Side-chain replacements in an antibody Fv against a macroglobulin domain-containing protein

A binding site made largely of β-strands and their adjoining loops poses a mixed chemical problem: aromatic rings must be covered, while nearby charges and backbone groups need partners to replace the water they lose. The target here, a macroglobulin domain-containing protein from candidate-phyla bacteria, presented such a site.

Target sequence: MGVGVALLMLAAVASAQDGFRVTHTADRSNPGQTRINGTVFNDNRLDAVDVYVTAEALDASGKTVARGIAFVSPSIASGRSASFSATVPTMPGATSYRARVSSFRFGAGLQSP

Starting Fv: VH: QITLKESGPTLVKPTQTLTLTCTVSGFSLTKFPVHWIRQPPGKALEWLGVIMISGTTYYNAAFMSRLTITKDNSKNQVVLTMNNMDPVDTATYYCARNPPGVLPLGYWGQGTLVTVSS VL: DIQMTQSPSSLSASVGDRVTITCKASQDIENAVAWYQQKPGKAPKLLIYDARILHTGVPDRFSGSGYGTDFTFTISSLQPEDIATYFCQQEDIKVSTFGQGTKLEIK

This is the structural model for those sequences.
Amino acid sequence: MGVGVALLMLAAVASAQDGFRVTHTADRSNPGQTRINGTVFNDNRLDAVDVYVTAEALDASGKTVARGIAFVSPSIASGRSASFSATVPTMPGATSYRARVSSFRFGAGLQSP
Amino acid sequence: QITLKESGPTLVKPTQTLTLTCTVSGFSLTKFPVHWIRQPPGKALEWLGVIMISGTTYYNAAFMSRLTITKDNSKNQVVLTMNNMDPVDTATYYCARNPPGVLPLGYWGQGTLVTVSS
Amino acid sequence: DIQMTQSPSSLSASVGDRVTITCKASQDIENAVAWYQQKPGKAPKLLIYDARILHTGVPDRFSGSGYGTDFTFTISSLQPEDIATYFCQQEDIKVSTFGQGTKLEIK
Repeated sequence: MGVGVALLMLAAVASAQDGFRVTHTADRSNPGQTRINGTVFNDNRLDAVDVYVTAEALDASGKTVARGIAFVSPSIASGRSASFSATVPTMPGATSYRARVSSFRFGAGLQSP
Repeated sequence: QITLKESGPTLVKPTQTLTLTCTVSGFSLTKFPVHWIRQPPGKALEWLGVIMISGTTYYNAAFMSRLTITKDNSKNQVVLTMNNMDPVDTATYYCARNPPGVLPLGYWGQGTLVTVSS
Repeated sequence: DIQMTQSPSSLSASVGDRVTITCKASQDIENAVAWYQQKPGKAPKLLIYDARILHTGVPDRFSGSGYGTDFTFTISSLQPEDIATYFCQQEDIKVSTFGQGTKLEIK
């Protein structure tokens, strides 16, 4: 029964990079796969286009032992957010997870005169 | 069933413009980027570029001055245009797509050989 | 851009041999490497991603390892159907680089 793992999702984790904040929680209820659910906040003053998140499983030494990517949104307007879900293989030795924006471009669209 | 299929001319003269069409099936161009890769006979794979879900393109710097990738989501078509073809551009041209959730290219077209000669 | 240097460029081996191919990245790419098999006249087929994870349907005689800049691809017991050219690739969303390939032949 994976109920205890789902209840421990209260331990949300956040990161900040390149003007984005990313929050996430890990759901290990499915055998062999860990679902990383979260939100990307665009704190930049420009819109972000083609936004991807990479979720990574880390071992105790901080090495990446598995990853999954999620396409978040074709656009996240300045000051707005979008949710994502990524699937990461569940690996022996994984002690933590991290999620960060791994690809984007600043758009000229919605902020152009 | 996910498929990609390259079509276009098999023979192009030097200086002419090559236009290849990748027709996709079993998925939406609004959900996945599509890449172009080429392979000269007996040589390595060369990544040419990608068109993203939004329509934004990224190109290999070696080709970006003469390479354009466009798409039409409603026609399920991705179009490669390469100007000023030269005999060294003789290659098999592929379009390809990543599997869900991973970066490398798990779905490839069969490829089309383009020969550039007088 | 990252360069992927693959070696050897060709090798011959007997059925049942253990085969090892290496790939070196010009800078640290963690585990972001994929391996492909390409048979003559066919498109490449993805075998391994994230340095060591087998793609769906790939036999377990294929394996990969490495982290940082040095990566290894292994066939534990070569089969006749494994005659192919093998490529490594640096994984990236926007830009991708392939190694130059290793042609594998049966003695």

All structures and changes in binding came from a computational model of the interface, and none was measured. Binder residues are marked HC (heavy chain) or LC (light chain), and unmarked residues belong to the target. Numbering is sequential along each chain. Each mutant was built on and compared with the incumbent, the best design up to that point.

Mutant 1. HC Ile53→Asn + HC Thr56→Gln gave a tighter predicted binder than the starting Fv. In CDR-H2, isoleucine had rested against Phe71; asparagine kept that contact and also met Tyr52, forming a hydrogen bond to it. Glutamine preserved threonine's contacts with Arg105 but lost its hydrogen bond to Asp50. The new bond to Tyr52 was a plausible source of the gain, though the pair did not isolate it. Both replacements were carried forward.

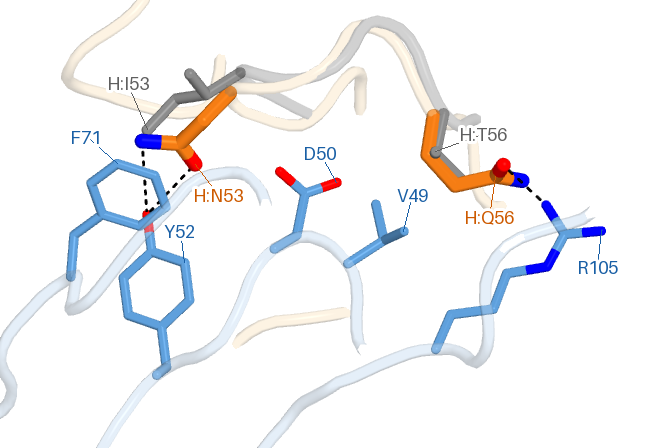
HC Ile53→Asn + HC Thr56→Gln near Asp50, Tyr52, Phe71 and Arg105, with old side chains gray, new ones orange and target residues blue. Throughout, dashed lines are the polar contacts of just the one model drawn; the description keeps to bonds found in a majority of the models.

Mutant 2. HC Tyr58→Pro + LC Asn31→Asp rendered the Fv far less adherent in the model. LC Asn31 had hydrogen-bonded to Arg67 and the Thr64 backbone, whereas HC Tyr58 had only grazed Phe104 and Arg105. The mutant could not be placed reliably on the target, so its contacts were unknown. Proline may have distorted the backbone, or aspartate may have removed a needed hydrogen-bond donor.

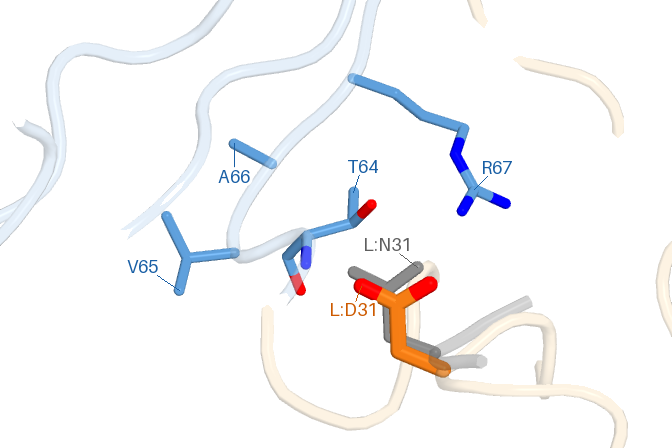
LC Asn31→Asp, overlaid on the incumbent's pose, near Thr64 and Arg67.

Mutant 3. The Fv carrying HC Ser54→Ala + LC Ile93→Leu was predicted to outperform the incumbent by a wide margin. Alanine gave up serine's side-chain bond to Asp50, kept the backbone bond and settled against Pro74. The backbones of HC Asn53, HC Gly55 and HC Gln56 now also bonded to Asp50, suggesting that the loop cradled the carboxylate more fully. Leucine touched Tyr52 and Ser103 as isoleucine had, while LC Lys94 lost a bond to the Phe104 backbone. Both replacements were kept.

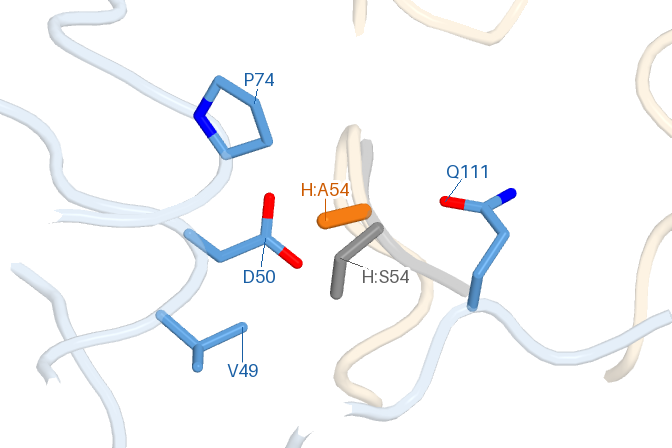
HC Ser54→Ala beside Asp50 and Pro74.

Mutant 4. Owing to HC Asn53→Met, the modelled complex weakened greatly. Methionine still lay against Tyr52 and Phe71, but the hydrogen bond to Tyr52 disappeared, as did the backbone bonds from this residue and HC Gly55 to Asp50. Nonpolar contact alone was apparently no substitute for that network.

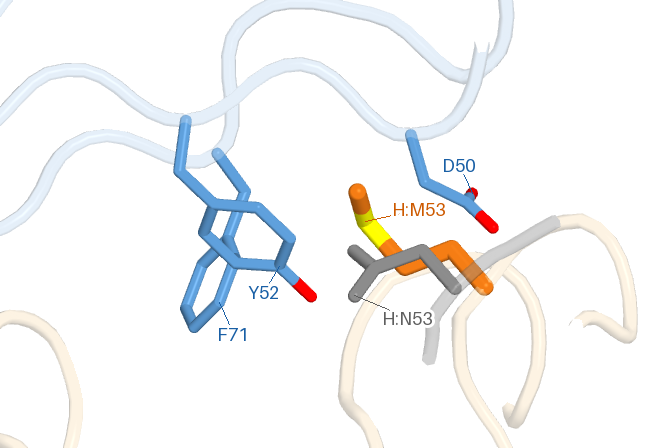
HC Asn53→Met among Asp50, Tyr52 and Phe71.

Mutant 5. The calculation placed LC Lys94→Leu about level with the incumbent, which was retained. Either side chain leaned on Ser103, so the positive charge at this CDR-L3 position seemed dispensable.

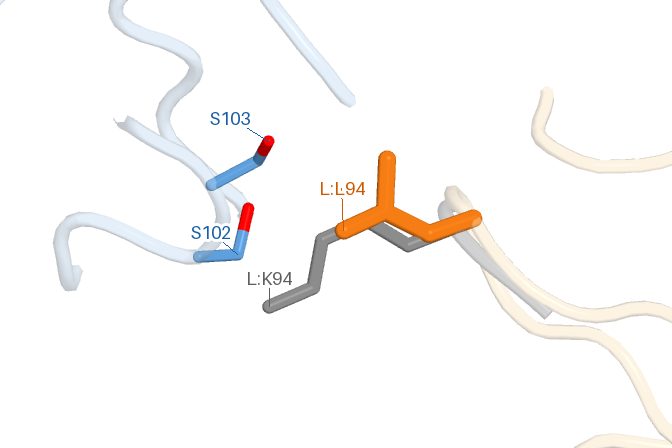
LC Lys94→Leu beside Ser102 and Ser103.

Mutant 6. With HC Asn53→Arg, predicted affinity was sharply diminished. Arginine retained contact with both aromatic rings but made no hydrogen bond to Tyr52, and the backbone bonds from HC positions 53 through 56 to Asp50 were lost. Although a cation might seem suited to the vicinity of an aspartate, its length probably displaced the loop.

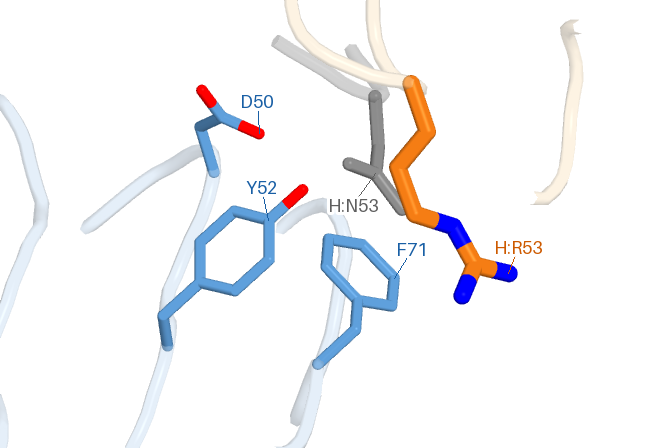
HC Asn53→Arg among Asp50, Tyr52 and Phe71.

Mutant 7. HC Pro33→Leu + HC Gln56→Asn gave a binder predicted to be about as tight as the incumbent, and was not kept. Leucine took over proline's contact with Tyr52 from CDR-H1. The shorter amide no longer reached Val49 or Leu110 but hydrogen-bonded to Arg105. Elsewhere, HC Asn53 gained a backbone bond to Tyr52 and HC Tyr58 lost its bond to the Phe104 backbone, so gains and losses may have cancelled.

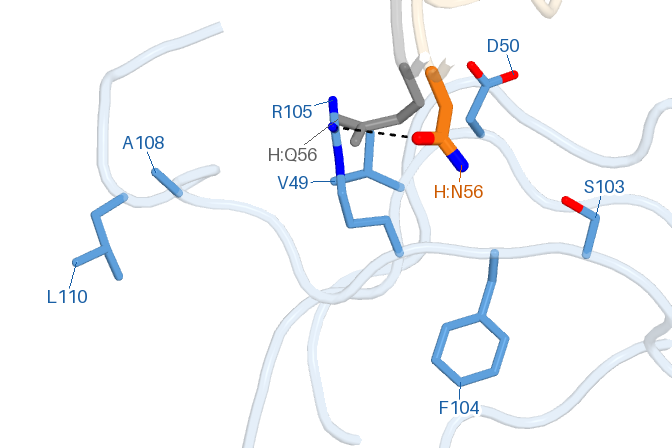
HC Gln56→Asn near Val49, Asp50, Arg105 and Leu110.

Mutant 8. LC Ala32→Val + LC Lys94→Asp left the modelled Fv scarcely more or less adherent, and the incumbent stood. Valine pressed against Arg67, which alanine had hardly reached, and aspartate hydrogen-bonded to Ser103. These additions were perhaps offset by lost LC packing at Thr64 and Met91.

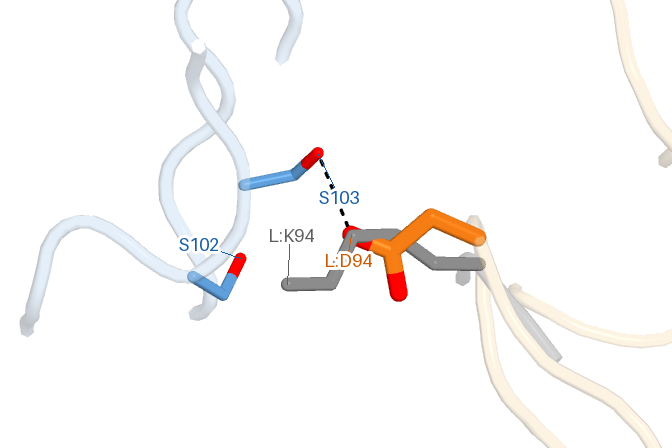
LC Lys94→Asp beside Ser102 and Ser103.

Mutant 9. The Fv carrying LC Asp50→Gln + LC Lys94→Ser roughly matched the incumbent in computed binding and did not replace it. In CDR-L2, glutamine kept the bond to the Arg67 backbone but exchanged the salt bridge for packing. LC Glu91 also lost its bridge to Arg67, and serine made no lasting contact. These ion pairs seemed less important than they looked, possibly because pairing charges carries a desolvation cost.

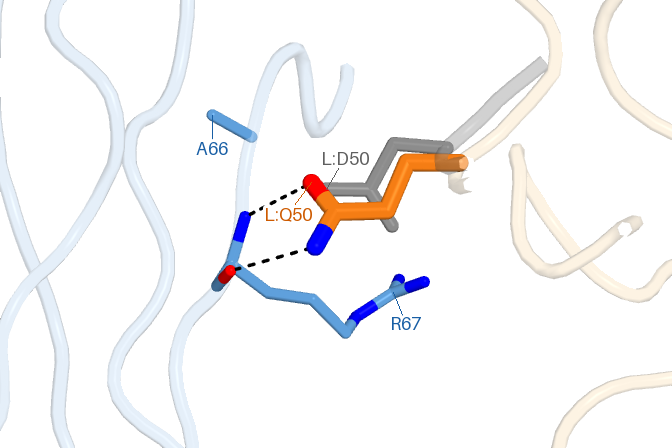
LC Asp50→Gln beside Ala66 and Arg67.

Mutant 10. With HC Thr30→Met + HC Ala54→Ser, the predicted complex weakened. HC position 30 only brushed Phe71 with either side chain. Serine recovered its hydroxyl bond to Asp50, but HC Asn53 and HC Gly55 lost their backbone bonds to it, and the Pro74 contact vanished. This partial reversal of mutant 3 pointed to a preference for alanine, although neither mutant tested it alone.

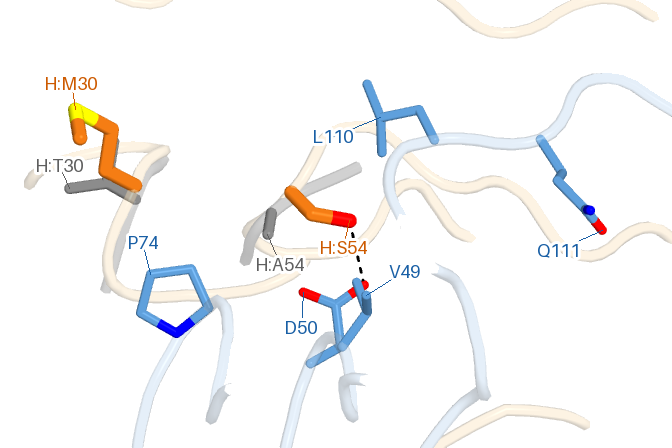
HC Thr30→Met + HC Ala54→Ser, with Val49, Asp50 and Pro74.

Mutant 11. The calculation placed HC Gln56→Thr above the incumbent, and this return to the starting residue was carried forward. Threonine gave up contact with Val49 and Leu110 but kept the backbone bond to Asp50 and added hydrogen bonds to Asp50 and Arg105. A hydroxyl can both donate and accept, which probably suited this pair of opposite charges. The result also suggested that asparagine had driven the gain in mutant 1, though the loop had since changed.

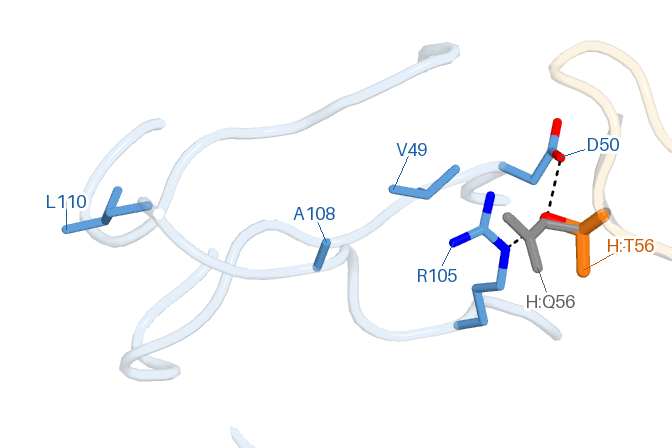
HC Gln56→Thr near Val49, Asp50, Arg105 and Leu110.

Mutant 12. With HC Leu103→Tyr + LC Asp50→Glu, predicted affinity was essentially unchanged, and neither replacement was kept. In CDR-H3, tyrosine preserved the Ile69 contact, reached Arg67 and hydrogen-bonded to Thr54. Glutamate held the Arg67 backbone without forming aspartate's salt bridge, and LC Glu30 lost its bridge to Arg98. The gains on one chain may have balanced the losses on the other.

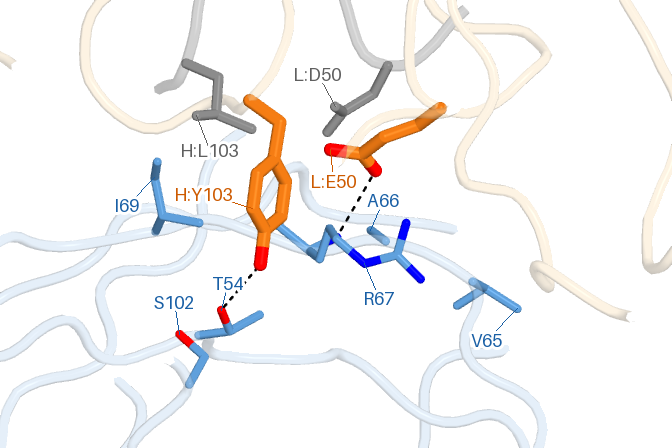
HC Leu103→Tyr + LC Asp50→Glu near Thr54, Ala66, Arg67 and Ile69.

Mutant 13. HC Gly101→Asp yielded a binder expected to be about as tight as the incumbent, which stayed. The main-chain hydrogen bond between this CDR-H3 residue and Ile69 persisted, and the added side chain touched Thr87 without evident benefit.

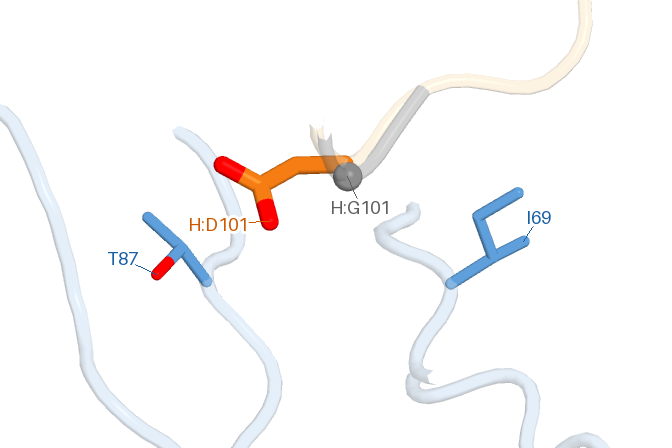
HC Gly101→Asp beside Ile69 and Thr87.

Mutant 14. HC Asn53→Phe + HC Gly101→Met made the Fv far less adherent in the model. Phenylalanine extended its packing to Asp50, Ser73 and Pro74 but could not hydrogen-bond to Tyr52, and the bonds from HC Gly55 to Asp50 and HC Tyr58 to Phe104 were lost. Methionine behaved much as aspartate had in mutant 13, so the loss of asparagine was the likelier cause.

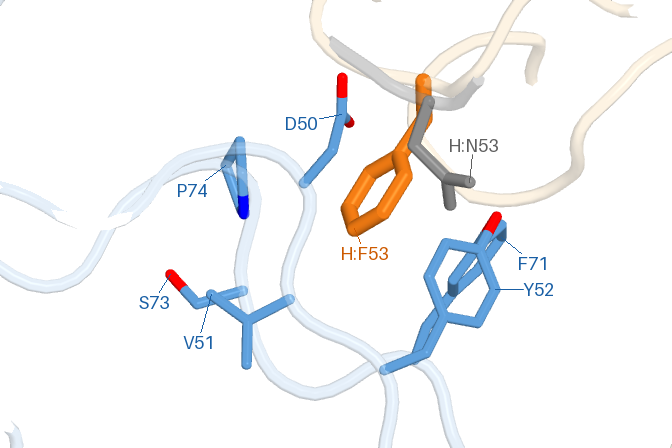
HC Asn53→Phe among Asp50, Tyr52, Phe71, Ser73 and Pro74.

Mutant 15. The Fv carrying HC Gly101→Phe + LC Lys94→Tyr approximately matched the incumbent in predicted binding and was not adopted. Phenylalanine kept the main-chain bond to Ile69 and lay against Ala86 and Thr87, while tyrosine took lysine's place against Ser103. Both positions appeared to accept a ring without profiting from it.

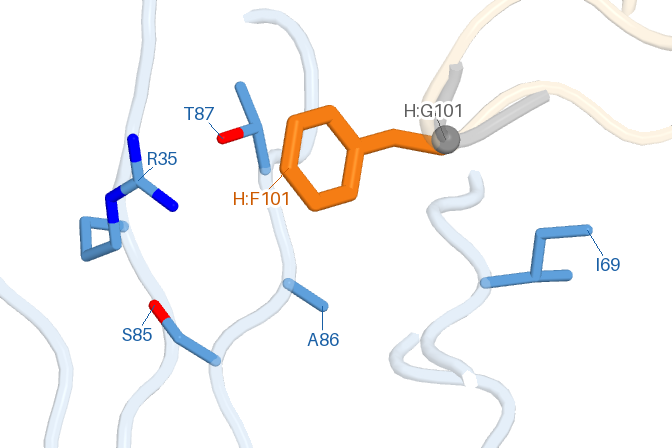
HC Gly101→Phe near Ile69, Ala86 and Thr87.

The best design overall was mutant 11, which differed from the start by HC Ile53→Asn + HC Ser54→Ala + LC Ile93→Leu. Its interface was modelled with confidence, and its predicted binding was far better than that of the starting Fv.

Final Fv: VH: QITLKESGPTLVKPTQTLTLTCTVSGFSLTKFPVHWIRQPPGKALEWLGVIMNAGTTYYNAAFMSRLTITKDNSKNQVVLTMNNMDPVDTATYYCARNPPGVLPLGYWGQGTLVTVSS VL: DIQMTQSPSSLSASVGDRVTITCKASQDIENAVAWYQQKPGKAPKLLIYDARILHTGVPDRFSGSGYGTDFTFTISSLQPEDIATYFCQQEDLKVSTFGQGTKLEIK

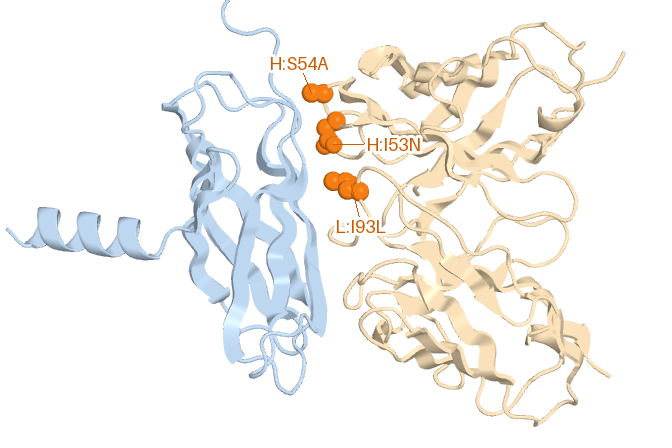
The final complex, with the target pale blue, the binder pale orange and side chains that differ from the start as orange spheres.

The predictions favored, above all, a CDR-H2 loop whose backbone gathered around the target's Asp50. The preferred side chains were compact: asparagine at HC 53 to bond with Tyr52 and touch Phe71, alanine at HC 54 against Pro74, and threonine at HC 56 to link Asp50 and Arg105. Around this core, CDR-H3 paired with the Ile69 backbone, polar and acidic LC residues surrounded Arg67, and LC Leu93, never tested alone, covered Tyr52. HC 101 and LC 94 tolerated varied side chains, and LC 50 accepted glutamine or glutamate in paired replacements, all without predicted gain. The model disfavored long or bulky residues at HC 53, even when they added packing, as well as proline at HC 58 combined with aspartate at LC 31.